User: Which surface of poly [ADP-ribose] polymerase does this 91-residue minibinder cover?

Target: MLLWHGSRLTNFVGILSQGLRIAPPEAPATGYMFGKGVYFADLVSKSAQYCYTDRKNPVGLMLLSEVALGDVYELRKAKYMDKPPEGKHSTKGLGKKIPQESEYVKWRDGIVVPCGKPVSSNVKASELMYNEYIVYNTAQVKMQFLLKVKFHHKR

Starting binder: PKIRLRFNNDSFFGGGVDDSDYEDDRKDLRLILKMLEGLEEDEDPDVEVEVIVARIDRPRTRRRAVRRLRRKLRELARAGDEDEEEEEEEN

Model: It covers a strand edge and the largely hydrophobic patches on either side. The binder's second strand pairs with the target strand running through L146, K148 and K150. Its first helix lies over target W4, L64 and W107, and its second meets the target helix bearing L9 and V13. All structures and binding effects here are computed, not measured. Each round makes swaps in the template, the best binder so far.

User: What comes of V to H at position 47 with L to Y at position 69?

Model: Predicted binding is about the same. Binder H47 rests on target H152 instead of F151, while Y69 gives up leucine's contacts with target L9, F12, V13 and L61. The contacts don't explain why that loss is tolerated. The starting design remains the template.

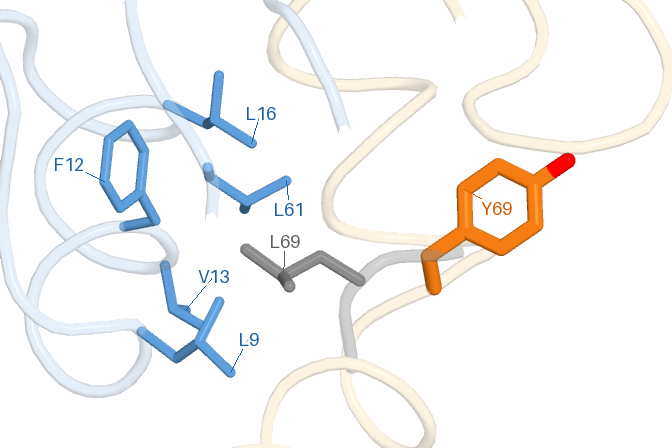
L to Y at position 69, with the old side chain gray, the new one orange, and target L9, F12, V13, L16 and L61 blue. Dashes in these pictures mark polar contacts in a single prediction; some don't hold up in repeat predictions, and the text doesn't count them.

User: And V to I at position 49 with E to D at position 84?

Model: The score is essentially level, so neither is kept. Isoleucine adds a carbon and meets target F151 as valine does. Neither acid at binder loop position 84 has a lasting partner on the target.

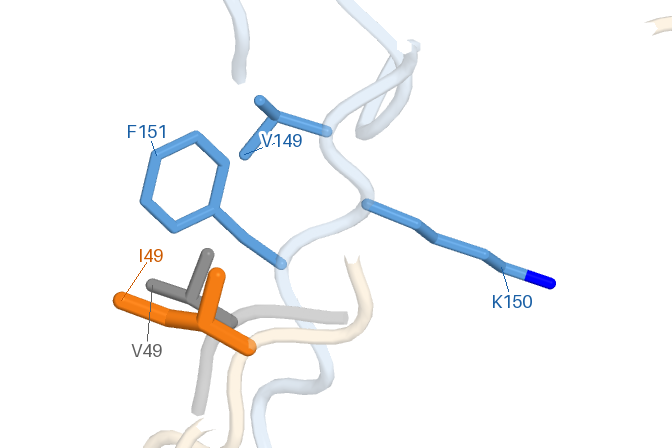
V to I at position 49, beside target V149, K150 and F151.

User: How about D to E at position 28 with E to N at position 50?

Model: This pair is predicted to bind much like the template, which stays. Binder E28 keeps the salt bridge to target R108 but loses the hydrogen bond and packing with W107. The backbone at binder position 50 pairs with target K148 instead of K150, suggesting a shifted strand.

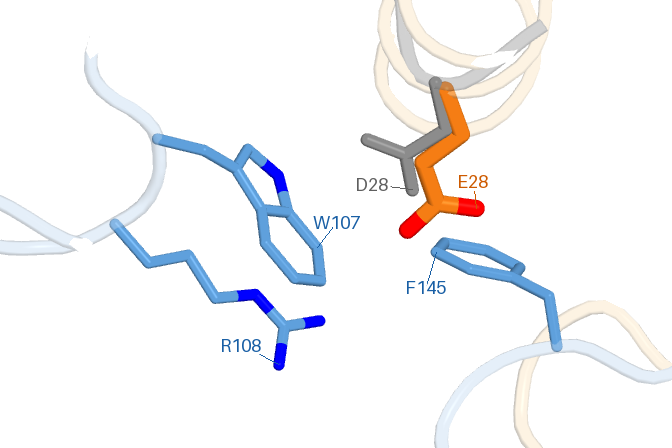
D to E at position 28, near target W107, R108 and F145.

User: What about G to A at position 38 with R to P at position 70?

Model: Neither superior nor inferior by the score, it leaves the template in place. The new methyl of binder A38 reaches target P118, while P70 loses arginine's contact with target V13. Proline usually strains a helix, but no net cost shows here.

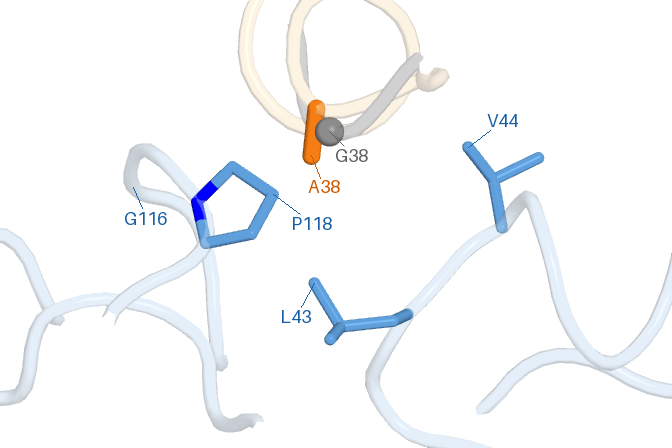
G to A at position 38, among target L43, V44, G116 and P118.

User: What do L to W at position 73 and E to D at position 84 do?

Model: They leave predicted binding about where it is, and are set aside. The bulkier binder W73 touches target L9 and V13 rather than L9 and T10, so it still finds hydrophobic company. Binder D84 makes no stable contact.

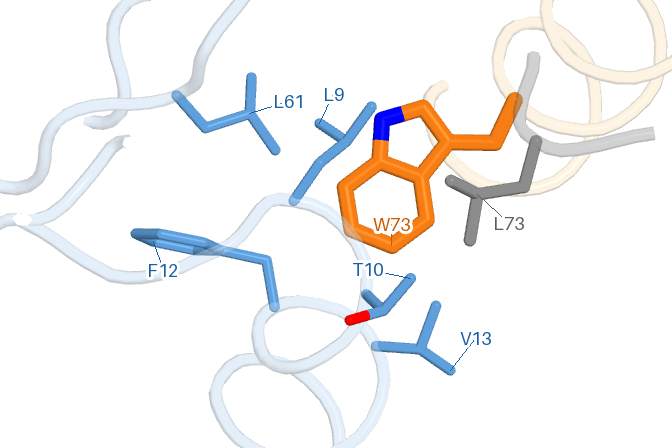
L to W at position 73, with target L9, T10, F12, V13 and L61.

User: And R to K at position 62 with E to I at position 84?

Model: By the score it is roughly a tie, and the template stands. Binder K62 keeps the positive charge and, like arginine, only grazes target L16 and M143. Making binder position 84 hydrophobic gains it no partner.

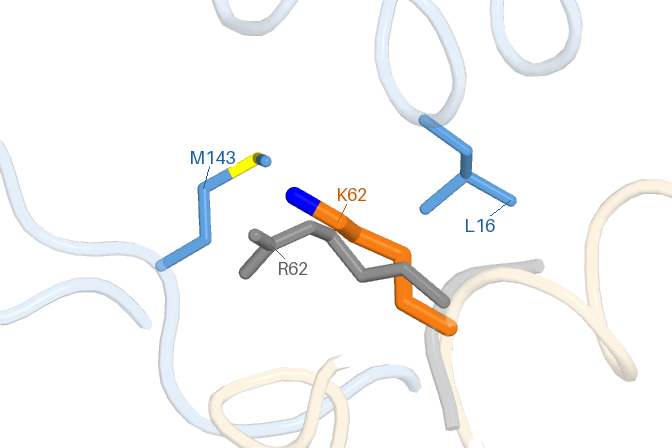
R to K at position 62, near target L16 and M143.

User: How does D to E at position 28 fare with A to V at position 54?

Model: The design is predicted to bind about equally well and is not adopted. Binder E28 lies against target W107 and F145 but lacks aspartate's hydrogen bond and salt bridge. Binder V54 preserves the backbone hydrogen bond to target L146.

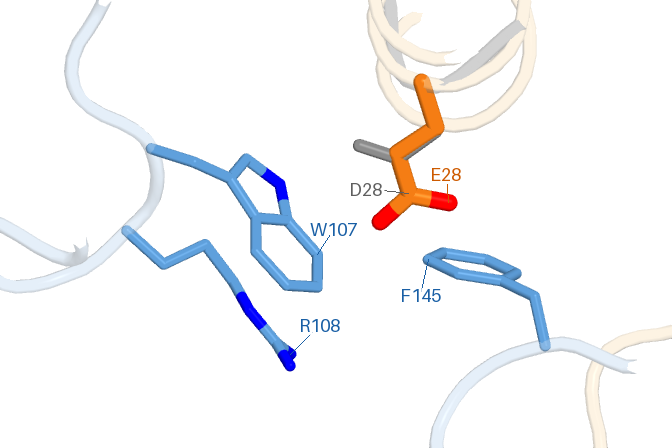
D to E at position 28, alongside target W107, R108 and F145.

User: What about A to V at position 54 with E to G at position 88?

Model: This combination is predicted to bind better, and both swaps enter the template. The contacts don't say why: binder position 54 retains its backbone bond to target L146, and position 88 has no regular partner before or after. Valine's branched side chain may stabilize the strand, but it comes with no net gain in the previous round, so neither swap can be credited alone.

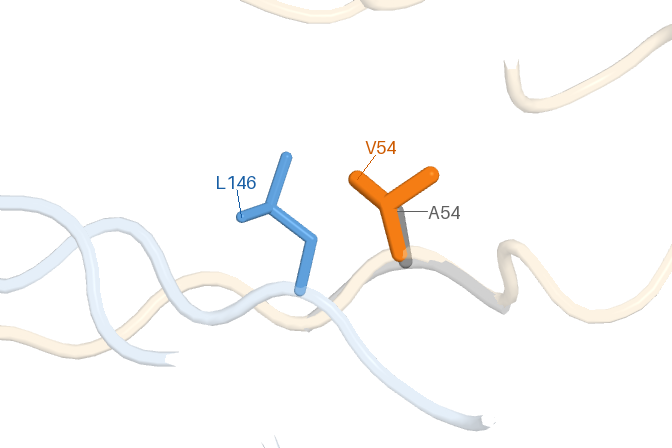
A to V at position 54, opposite target L146.

User: What follows from K to R at position 34 with L to W at position 73?

Model: The result is inferior by the score, so both are dropped. Binder R34 still touches target C115 and adds a salt bridge and hydrogen bond to E103. Binder W73 meets target T10, as leucine does in this template. Elsewhere binder F13 loses target K148, but the contacts offer no clear cause.

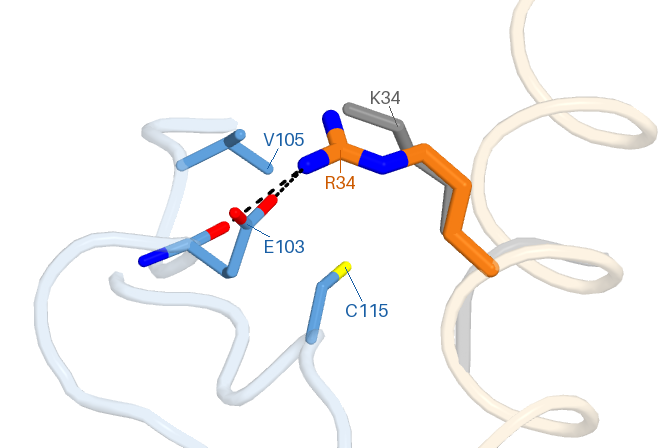
K to R at position 34, with target E103, V105 and C115.

User: And F to L at position 13 with M to Q at position 35?

Model: Predicted binding hardly moves, and the template is retained. Binder L13 loses phenylalanine's contacts with target L61, L146 and K148. Binder Q35 still nestles against target W4, L64 and V113, and hydrogen bonds to the backbone of L2 and P114. Those bonds may offset the cost of placing an amide in a hydrophobic site.

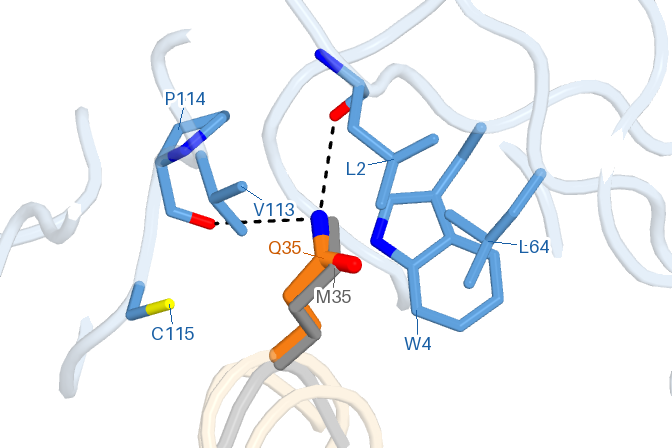
M to Q at position 35, among target L2, W4, L64, V113, P114 and C115.

User: How about P to E at position 45 with V to L at position 49?

Model: Superior by the score, this design becomes the template. Binder E45 leans on target H153, where proline has no steady partner, and L49 keeps valine's contact with target F151. Binder E40 also gains a hydrogen bond to target S45. A freer loop or a better fit against the aromatic ring could be responsible, but this round doesn't separate them.

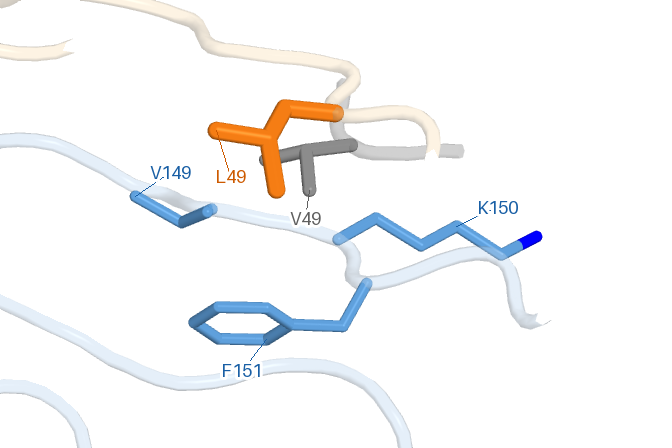
V to L at position 49, beside target V149, K150 and F151.

User: What comes of D to E at position 28 with E to D at position 50?

Model: There is no real change in predicted binding, so neither carries forward. Binder E28 trades the hydrogen bond to target W107 for packing. The shorter D50 in the binder no longer reaches target H152 but holds its backbone bond to K150, which may matter more.

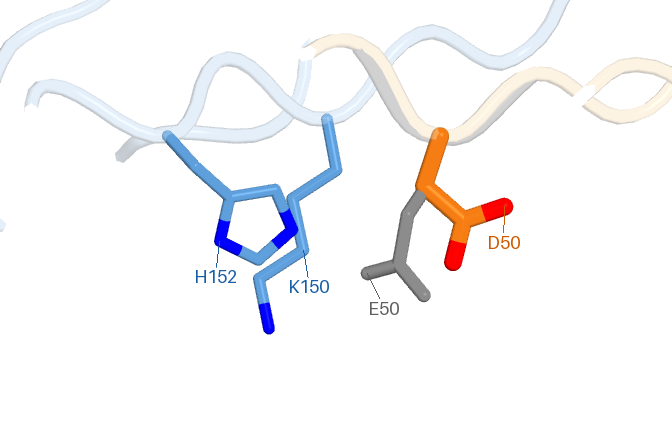
E to D at position 50, near target K150 and H152.

User: And I to V at position 32 with L to M at position 36?

Model: That design is predicted to bind worse, and the template stays. Binder V32 keeps target L64 but exchanges F145 for L147. Binder M36 adds target V44 and M62 to W4 and L147. Meanwhile, hydrogen bonds to target S45, H152 and K154 disappear, so repacking this hydrophobic face may unsettle the binder's adjoining loop and strand.

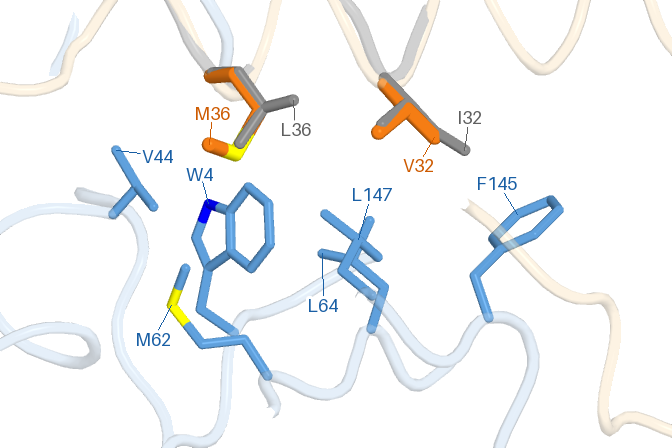
I to V at position 32 and L to M at position 36, with target W4, V44, M62, L64, F145 and L147.

User: What do L to V at position 73 and E to N at position 90 give?

Model: They give a design inferior by the score, which is discarded. Binder V73 reaches target L9 but no longer T10, and position 90 has no settled contact either way. Valine is shorter and less suited to helices than leucine, a plausible cause that the pair doesn't isolate.

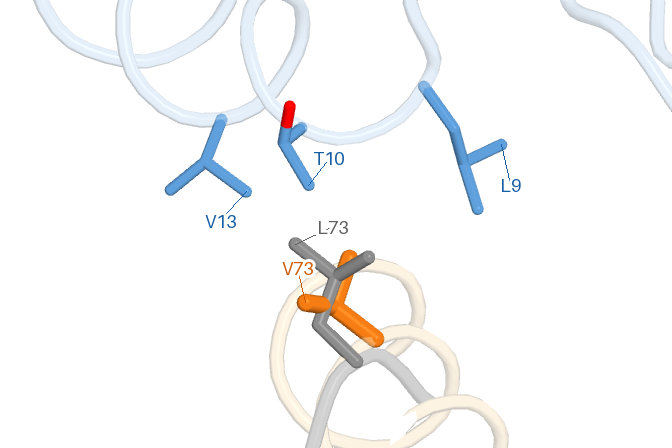
L to V at position 73, facing target L9, T10 and V13.

User: How about L to A at position 39 with E to I at position 90?

Model: Predicted binding is worse, so the template holds. Binder L39 sits against target V44 and S45, whereas alanine only brushes them, and neighboring binder E40 loses its hold on target S45. Binder I90 finds no partner. The leucine may anchor its loop, though both rounds that replace binder E90 fare worse, so that change could contribute.

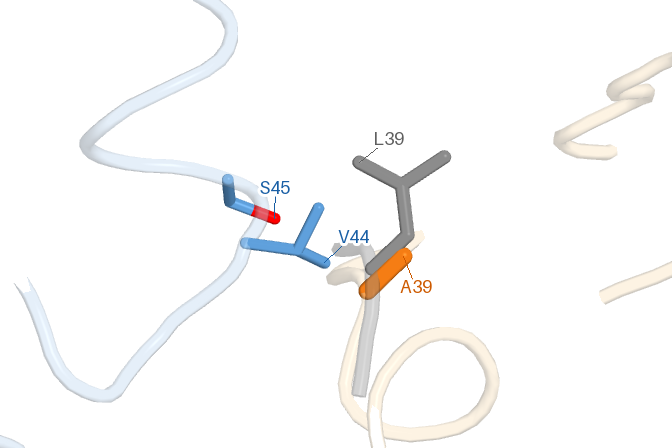
L to A at position 39, next to target V44 and S45.

User: And S to R at position 11 with L to K at position 73?

Model: The score is about even, and neither swap is taken up. Binder position 11 forms no lasting contact before or after. Binder K73 loses target L9 but keeps T10, while binder L69 picks up target L9 and L16 in place of V13, perhaps compensating.

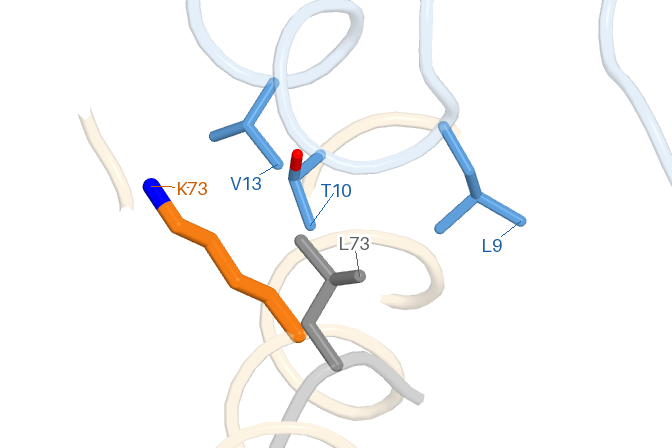
L to K at position 73, facing target L9, T10 and V13.

User: What about I to W at position 52 with R to M at position 62?

Model: With these the design is predicted to bind worse, so they are left out. Binder W52 keeps both backbone pairing and packing with target K148, and binder M62 settles onto target L16 and M143, which arginine only skims. However, binder D46 loses its backbone bond to target K154, and binder I56 loses target L63. Either swap might displace the ends of the strand.

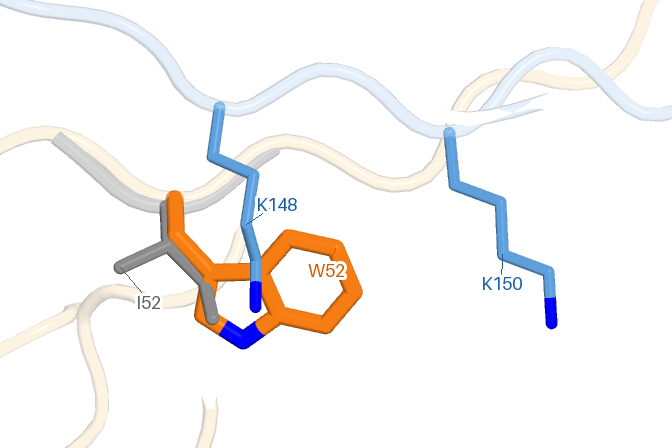
I to W at position 52, beside target K148 and K150.

User: Which design is best overall?

Model: It carries P to E at position 45, V to L at position 49, A to V at position 54 and E to G at position 88. It is predicted to bind far better than the start, and its interface is modelled with confidence.

Its sequence is: PKIRLRFNNDSFFGGGVDDSDYEDDRKDLRLILKMLEGLEEDEDEDVELEVIVVRIDRPRTRRRAVRRLRRKLRELARAGDEDEEEEGEEN

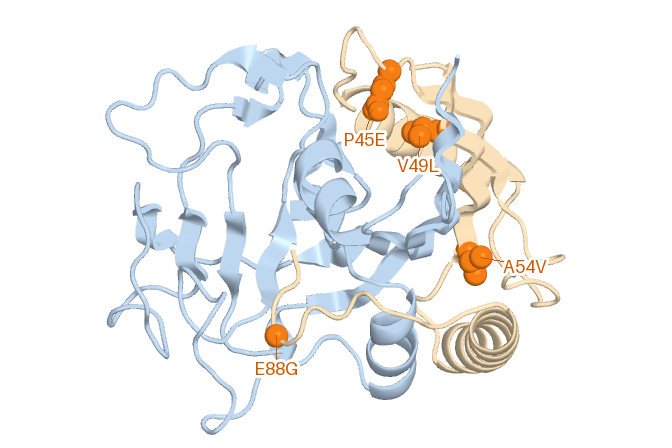
The whole final complex, with the target pale blue, the binder pale orange and side chains that differ from the start as orange spheres.

User: What does this target want from a binder?

Model: The predictions favor backbone pairing along target Q144 to K154, supplied by binder positions 46 to 56. Medium-sized hydrophobic side chains accompany it: binder V47 and L49 on target F151, V51 and V53 on target L147, and I56 among target L63, M143 and F145. Binder V54 and L49 belong to the favored design, though each arrives with a second swap.

On one flank, the predictions favor aliphatic binder L31, I32 and L36 over the patch formed by target W4, L64 and W107, with methionine, or possibly glutamine, at 35. Binder L39 covers target V44, the acidic E40 engages target S45, K97 and Y130, and either acid serves at binder position 28. On the other flank, binder V66, L69 and L73 cover the target helix, with some tolerance for substitution at 69 and 73.

The changes to be wary of are shrinking binder positions 32, 39 or 73, methionine at 36 or 62, tryptophan at 52, arginine at 34 and replacing E90, each disfavored only as part of a pair. Extra local contacts do not assure better predicted binding, especially when hydrogen bonds along the binder's loop and strand are lost.